The target is an ABM domain-containing protein from Actinomycetota.

Target sequence: MPEPREPAFVVSSEVHVEVDGADGLEGAFRDRLGAVDGWPGFRHLEVWRDVTRPGQYLMVSWWDAREDWVAYMRSDAHGRSHARMPDDPAPRAAGVRRWELVAE

Starting nanobody binder, numbered sequentially along the chain: QVQLVESGGGLVQAGGSLRLSCAASGSISLILRMGWYRQAPGKQRELVAAISLGGKLRYADSVKGRFTISRDNAKNTVYLQMNSLKPGDTAVYYCNLEAIVFLAAYEYWGQGTQVTVSS

Predicted starting complex, target first:
Amino acid sequence: MPEPREPAFVVSSEVHVEVDGADGLEGAFRDRLGAVDGWPGFRHLEVWRDVTRPGQYLMVSWWDAREDWVAYMRSDAHGRSHARMPDDPAPRAAGVRRWELVAE
Amino acid sequence: QVQLVESGGGLVQAGGSLRLSCAASGSISLILRMGWYRQAPGKQRELVAAISLGGKLRYADSVKGRFTISRDNAKNTVYLQMNSLKPGDTAVYYCNLEAIVFLAAYEYWGQGTQVTVSS
């Protein structure tokens, strides 16, 4: 009998692009989705297009645990910004949400 | 990590020209937009020019016909050619980048470069 798998920790983030750049964005994602494989605790990534809001996308990633995603967010490979507007707060990913499974 | 390096500002007489450049470096997955904003003392920051992933150009009405944005994708560098400069163009000019880094989109800013146009 297979052992039960732990529910994934899920993160979503929003991306907006000018509509004239949408084909380029989608092509780059198809070329790159495999490049995130191998991060500790990373399971997979999907990119979804909003059917009613042109240029709006949702990136959804599945992780073994919240701690794995937190470690990724802190890693140098994540590419944190050091260049900021002098009077602005730290840059942040737009529309980032975190999810736990409650039903299947 | 992502860094933006700006250059090309300075003091110039009205009617003169300047060329700003901004090079982006670091672990960038995809550049969605690069551009320039400016802020004069006592004013809100305003968009000057931007170039999108698809190549669409945007300009503030006050600079159309005088400023030209361009990019070198191989160097992740954006340029702003500023011609027919006026004293009203005096401001700190900030490079702006929106990019995907791994799993999210982020916005980055340069430190700013001063452009001063004397009458």

All structures and binding outcomes described here are predictions from modelled complexes, not measurements.

## Variant 1

With p.Phe102Arg + p.Tyr106Phe in CDR3, the modelled interface improves over the starting design, and this variant becomes the reference. Phe102 lies against target Trp39 and Tyr72, whereas arginine keeps Tyr72 and reaches Met73, hydrogen bonding to its backbone. Without its hydroxyl, binder residue 106 loses a hydrogen bond to target His78 and rests on Met73 and Arg92. Neither substitution can be credited alone.

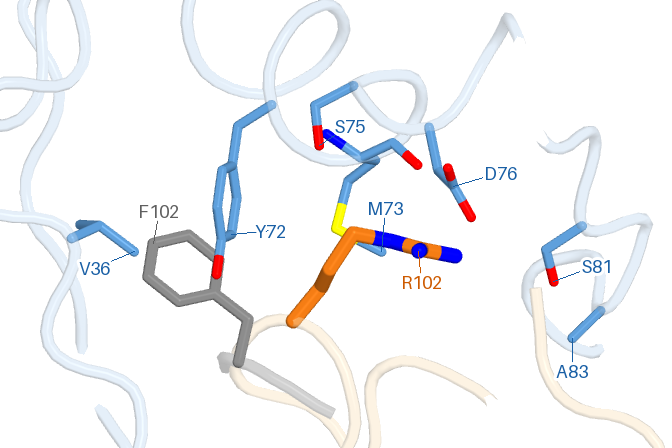
Substitution p.Phe102Arg near target Tyr72, Met73 and Asp76, with the old side chain in gray, the new in orange and target residues in blue. In every panel, a dashed line is a polar contact in that particular model; some don't hold up in repeat predictions, and the text doesn't count them.

## Variant 2

The pair p.Leu57Pro + p.Arg102Phe is predicted to be strongly deleterious and is discarded. The restored Phe102 settles among target Val36, Trp39, Phe42, Trp63 and Tyr72 but gives up the Met73 hydrogen bond, and the binder shifts. Neither leucine nor proline at CDR2 position 57 contacts the target steadily, so any harm from proline probably comes through the binder's backbone.

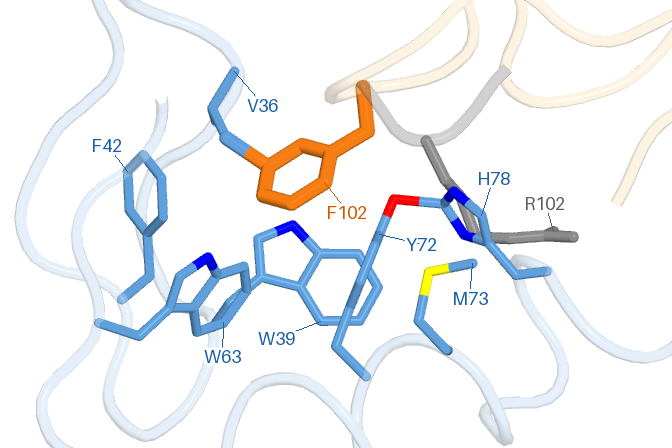
Substitution p.Arg102Phe beside target Trp39, Phe42, Trp63 and Tyr72.

## Variant 3

Predicted affinity rises with p.Leu30Ile + p.Ser52Trp, and both are carried forward. In CDR1, Leu30 touches target Leu25 and Ala28, while isoleucine spans Ala28, Phe29, Arg32 and Leu33. In CDR2, residue 52 trades a hydrogen bond with target Asp20 for packing against Gly21, whose lack of a side chain leaves room for a flat ring. Binder Lys56 also gains a salt bridge to Asp20. Broader coverage of this helical surface may explain the gain.

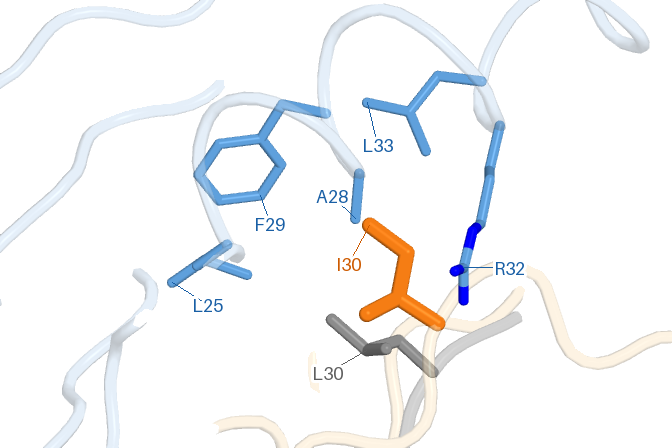
Substitution p.Leu30Ile beside target Ala28, Phe29, Arg32 and Leu33.

## Variant 4

Predicted binding is greatly reduced by p.Ile30Gln + p.Lys56Asn + p.Phe106Val, and the reference stands. The model cannot place this binder reliably. Glutamine brings a polar amide to a largely hydrophobic patch, asparagine lacks the charge that pairs Lys56 with target Glu18 and Asp20, and valine is much smaller than the ring lying on target Met73 and Pro91 to Ala93. Any of these could contribute.

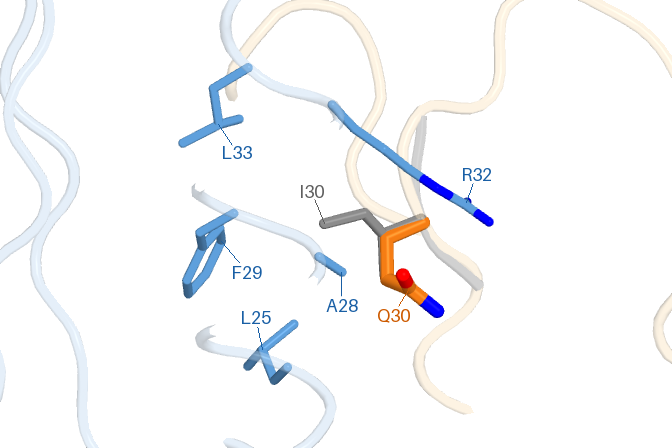
Substitution p.Ile30Gln with target Leu25, Ala28, Phe29 and Leu33.

## Variant 5

The modelled interface deteriorates sharply with p.Ile30Pro + p.Glu107Asp, and neither is kept. Pro30 reaches only target Leu25 and Ala28, the binder moves, and its Leu32 and Trp52 lose hold of target Val17 and Gly21. CDR3 residue 107 merely grazes target Pro91 with either acid, making the rigid proline in CDR1 the likelier cause.

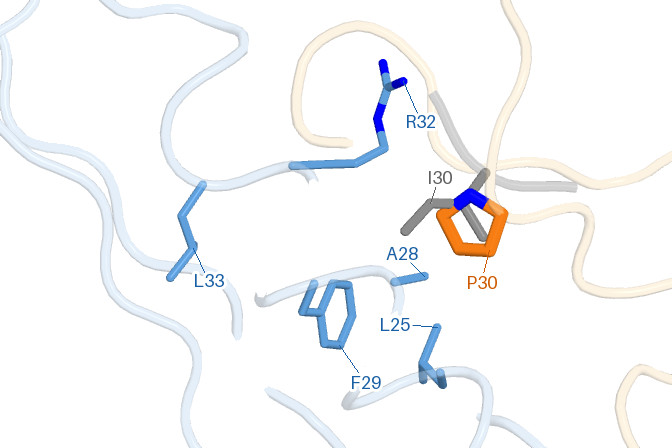
Substitution p.Ile30Pro near target Leu25, Ala28 and Phe29.

## Variant 6

For p.Glu98His + p.Arg102Gln + p.Leu103Ile, all in CDR3, predicted affinity falls steeply, and the set is dropped. Residue 98 loses its marginal contact with target His16. Gln102 hydrogen bonds to target Tyr72 instead of the Met73 backbone. Leu103 fills a hydrophobic pocket formed by target Leu33, Val36, Leu45, Met59 and Tyr72; isoleucine gains Trp63 there but misses Leu33 and Met59. Shape may therefore matter as well as hydrophobicity.

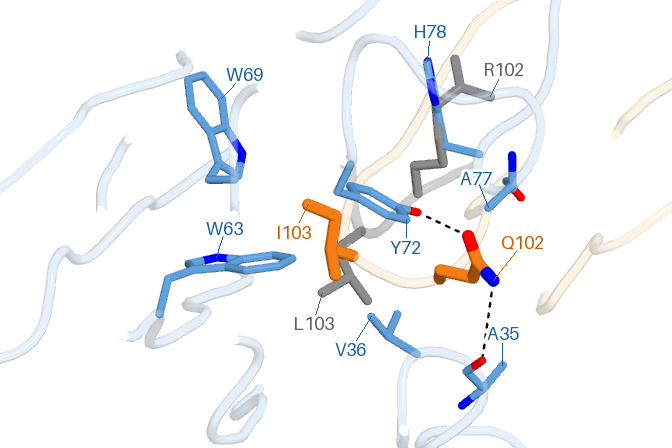
Substitutions p.Leu103Ile and p.Arg102Gln near target Val36, Trp63 and Tyr72.

## Variant 7

Combining p.Lys56Asn + p.Leu103Gln is predicted to be highly deleterious, leaving the reference in place. No dependable binding mode emerges. Asn56 cannot form the salt bridges to target Glu18 and Asp20, and Gln103 would bury an amide in the leucine's nonpolar pocket, probably at a cost in lost hydration.

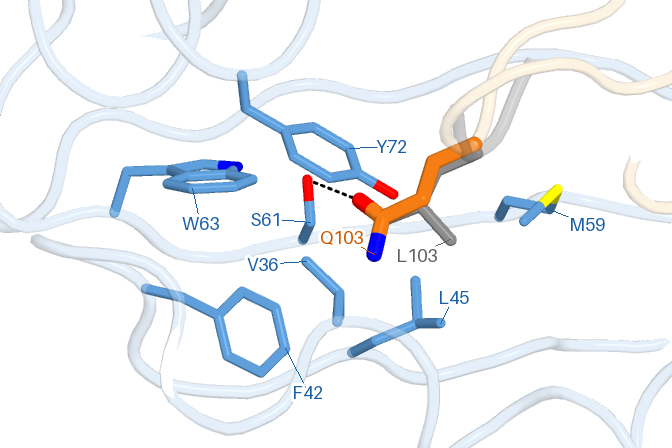
Substitution p.Leu103Gln among target Val36, Leu45, Met59 and Tyr72.

## Variant 8

With p.Arg102Thr + p.Phe106Leu, predicted binding is much reduced, and both are rejected. The short Thr102 touches target Ala35 and hydrogen bonds to Tyr72 but no longer reaches Met73. Leu106 leaves the surface covered by the phenyl ring and meets target Arg80 instead. Binder Leu103 also loses target Met59, suggesting that CDR3 sits less snugly.

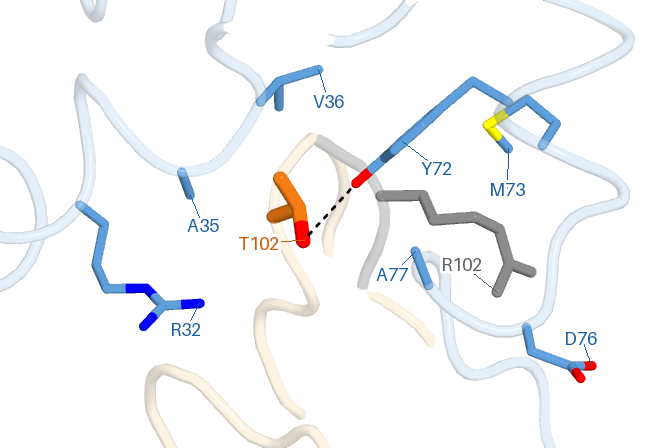
Substitution p.Arg102Thr near target Ala35, Tyr72 and Met73.

## Variant 9

Predicted affinity falls far below the reference with p.Leu53Arg + p.Arg102Thr + p.Leu103Gln, which is set aside. The binder's position is uncertain, so only the original contacts offer clues. Arg53 puts a charge where CDR2 meets target Leu25, Thr102 shortens the side chain that reaches Met73, and Gln103 again makes the pocket residue polar.

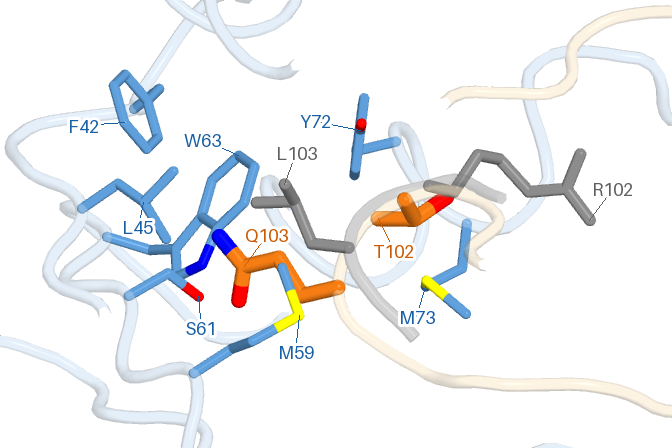
Substitutions p.Leu103Gln and p.Arg102Thr, overlaid on the reference pose, near target Leu45, Met59, Tyr72 and Met73.

## Variant 10

The substitutions p.Phe106Pro + p.Tyr108Gln make the modelled interface deteriorate severely and are not retained. No convincing complex is obtained. Both remove CDR3 rings that lie against target Pro91, with Phe106 also covering Met73, Arg92 and Ala93. Lost aromatic packing and a backbone constrained by proline are both plausible causes.

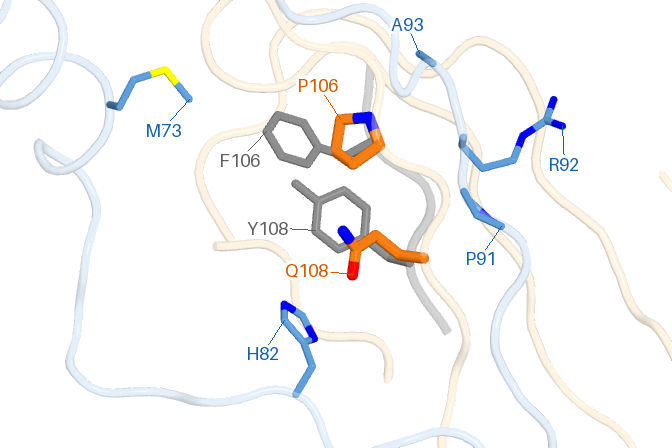
Substitutions p.Phe106Pro and p.Tyr108Gln near target Pro91, Arg92 and Ala93.

## Variant 11

Introducing p.Ile30Leu + p.Ala104Pro causes a large fall in predicted affinity, so the reference is kept. The model finds no reliable placement. Leucine forgoes the isoleucine's fit against target Ala28 to Leu33, but earlier designs dock with Leu30, which casts suspicion on Pro104. Ala104 only brushes target Ser13, Ala93 and Val96, yet proline there could distort the loop beside binder Leu103.

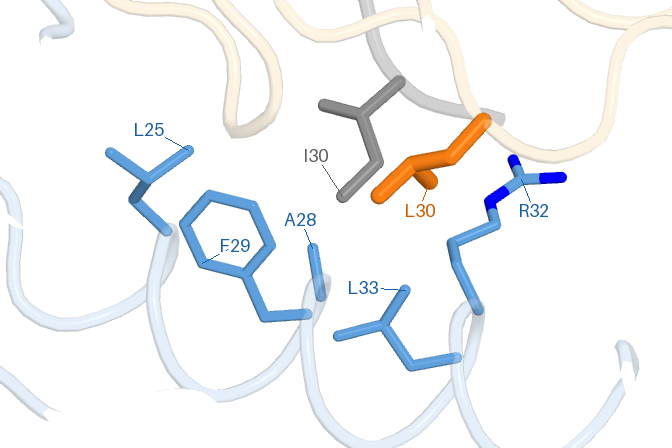
Substitution p.Ile30Leu beside target Ala28, Phe29, Arg32 and Leu33.

## Variant 12

The combination p.Leu32Ile + p.Glu98Gln + p.Ala105Asp is predicted to be beneficial and becomes the new reference. Ile32 in CDR1 keeps the leucine's contacts with target Val17 and Leu25. Gln98 forms a hydrogen bond to the backbone of target His16, which glutamate hardly touches, and Asp105 rests against target Val15, which alanine only skims. Closer engagement of this target strand may underlie the gain; unlike a carboxylate, the glutamine amide can both donate and accept hydrogen bonds.

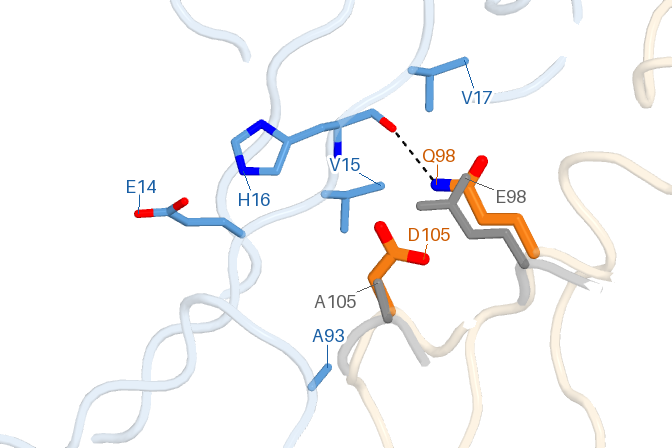
Substitutions p.Ala105Asp and p.Glu98Gln along target Glu14, Val15 and His16.

## Variant 13

Predicted binding is sharply reduced with p.Ser29His + p.Ile30Val + p.Gln98Arg, and none is adopted. In CDR1, His29 replaces a glancing serine contact with hydrogen bonds to target Tyr72 and the Arg32 backbone, and Arg98 preserves the bond to His16. However, the smaller Val30 loses target Phe29 and Leu33, while binder Ile32 and Asp105 lose Leu25 and Val15. The added polar contacts apparently fail to offset the lost packing.

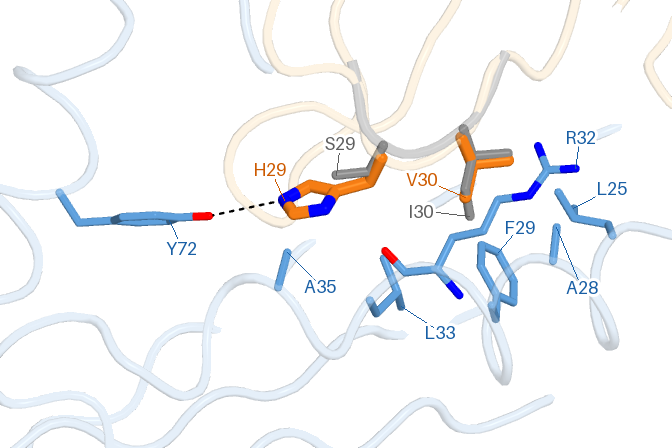
Substitutions p.Ile30Val and p.Ser29His near target Phe29, Arg32, Leu33 and Tyr72.

## Variant 14

With p.Trp52His + p.Gly54Asn in CDR2, the modelled interface deteriorates, and the reference holds. His52 keeps target Gly21 and adds a hydrogen bond to Glu18. Asn54 bonds to the backbone of target Asp20, replacing the glycine's backbone-to-backbone bond with Asp23. Binder Ile32 and Phe106 lose target Leu25 and Ala93. A large ring and a compact glycine may seat this loop better.

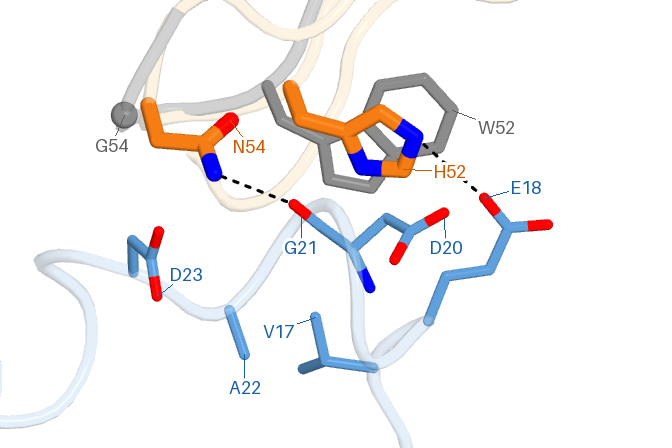
Substitutions p.Trp52His and p.Gly54Asn near target Glu18, Asp20, Gly21 and Asp23.

## Variant 15

Predicted affinity falls with p.Arg102Gly + p.Asp105Pro, and the pair is not carried forward. In the current reference, Arg102 lies along target Tyr72 and Met73 and forms a salt bridge with Asp76; glycine retains only faint contact with Tyr72 and His78. Pro105 keeps target Val15 and adds Glu14, so the missing arginine is the more evident loss, though CDR1 also loosens from target Leu25 and Leu33.

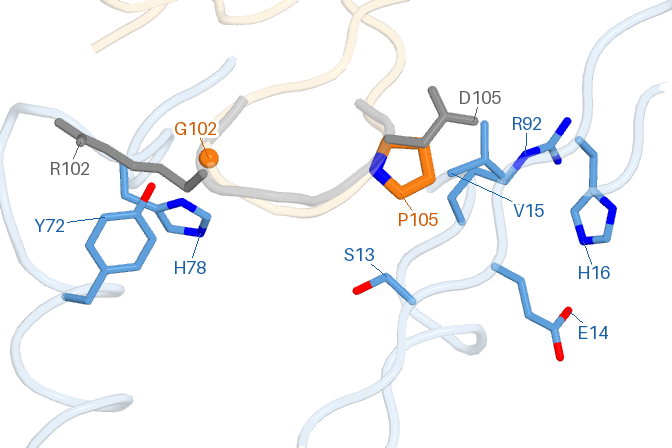
Substitutions p.Asp105Pro and p.Arg102Gly near target Glu14, Val15, Tyr72 and His78.

## Variant 16

The set p.Ile30Thr + p.Lys56Val + p.Phe106Tyr is predicted to be strongly deleterious and is discarded. The complex cannot be modelled with confidence. Threonine is branched like isoleucine but offers less nonpolar surface to target Phe29 and Leu33, and valine removes the positive charge beside target Asp20. Tyr106 preserves the ring that meets target Arg92 and Ala93 and occurs in the starting design, making it the least likely cause.

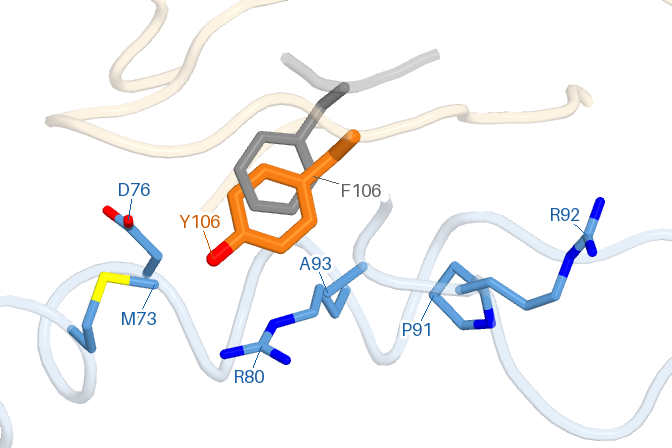
Substitution p.Phe106Tyr near target Pro91, Arg92 and Ala93.

## Variant 17

Predicted binding is essentially unchanged by p.Ser29Ala + p.Arg58Lys, so the reference is retained. Alanine, like serine, only brushes target Arg32 and Leu33, and lysine maintains the CDR2 salt bridge to target Glu18. Both substitutions appear to preserve what these positions supply. New contacts from binder Gln1 to target Gly79 and Arg80 bring no evident net gain.

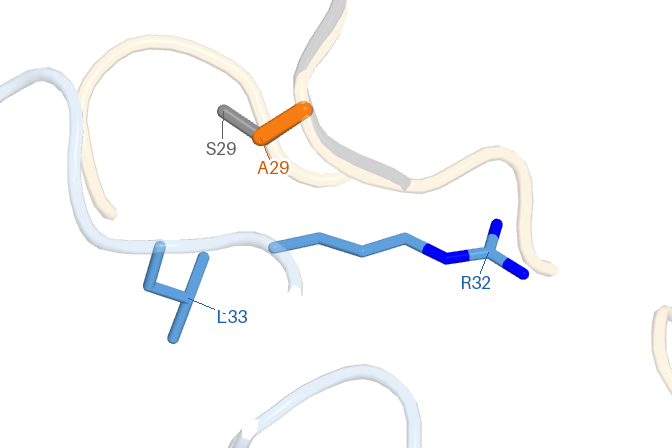
Substitution p.Ser29Ala beside target Arg32 and Leu33.

## Variant 18

Restoring starting residues with p.Asp105Ala + p.Phe106Tyr is predicted to be neutral, and the reference stays. Ala105 still contacts target Val15, and Tyr106 covers Arg92 and Ala93 and adds Pro91, while binder Ile32 loses Leu25. Unless the effects cancel, neither the charge at 105 nor the hydroxyl at 106 matters much here, which points to Ile32 or Gln98 as the source of the gain in variant 12.

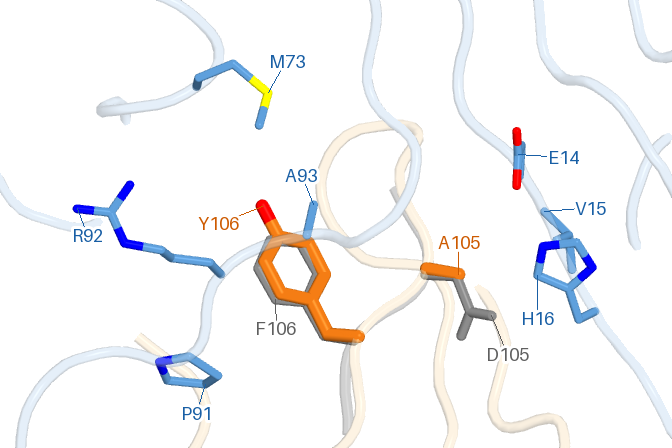
Substitutions p.Asp105Ala and p.Phe106Tyr near target Val15, Pro91, Arg92 and Ala93.

## Variant 19

The modelled interface deteriorates greatly with p.Leu103Phe + p.Phe106Tyr, and both are rejected. Phe103 keeps target Val36 and Tyr72 but exchanges Leu33, Leu45 and Met59 for Trp39, Phe42 and Trp63. Tyr106 leaves target Ala93 and hydrogen bonds to His78. Since tyrosine is tolerated in variant 18, the bulkier residue at 103 is the probable cause, perhaps by displacing CDR3.

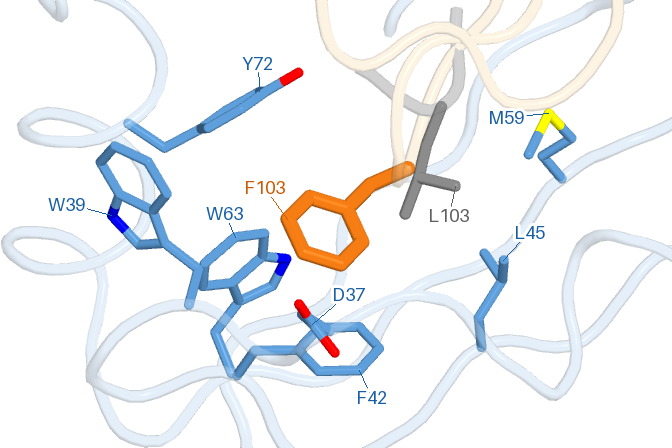
Substitution p.Leu103Phe among target Trp39, Phe42, Leu45, Met59 and Trp63.

## Final design

The best design is variant 12, which carries p.Leu30Ile + p.Leu32Ile + p.Ser52Trp + p.Glu98Gln + p.Phe102Arg + p.Ala105Asp + p.Tyr106Phe. Its predicted binding is far better than that of the starting design, and its interface is modelled with confidence.

Final sequence: QVQLVESGGGLVQAGGSLRLSCAASGSISIIIRMGWYRQAPGKQRELVAAIWLGGKLRYADSVKGRFTISRDNAKNTVYLQMNSLKPGDTAVYYCNLQAIVRLADFEYWGQGTQVTVSS

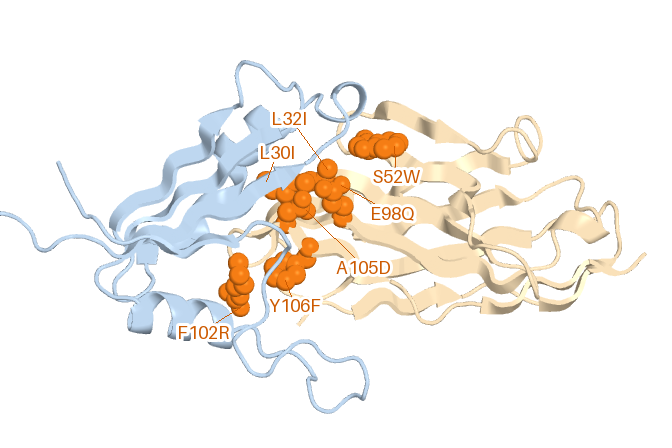
The final complex, with the target in pale blue, the binder in pale orange and side chains that differ from the start as orange spheres.

## Preferences of the target

The predictions favor well-fitted aliphatic side chains at the core: binder Leu103 in the pocket lined by target Leu33, Val36, Leu45, Met59 and Tyr72, and Ile30 against Ala28, Phe29, Arg32 and Leu33. Binder Ile32, Leu53 and Ile100 extend this packing over target Val17, Leu25, Val15 and Met59.

Around the core, they favor a long, basic residue at binder position 102 for target Met73 and Asp76, basic residues at 56 and 58 facing Asp20 and Glu18, and a hydrogen-bonding Gln98 at the His16 backbone. Binder Trp52 and Gly54 suit target Gly21 and Asp23, and phenylalanine or tyrosine at 106 suits Arg92 and Ala93. Positions 29 and 105 appear to accept alanine.

The models argue against polar or differently shaped residues at binder positions 30 and 103, shorter side chains at 102, loss of the charge at 56 or the ring at 106, and new prolines in or beside the binding loops. Extra hydrogen bonds show no predicted benefit where hydrophobic packing is lost. Because every variant combines substitutions, these preferences for individual positions remain inferences.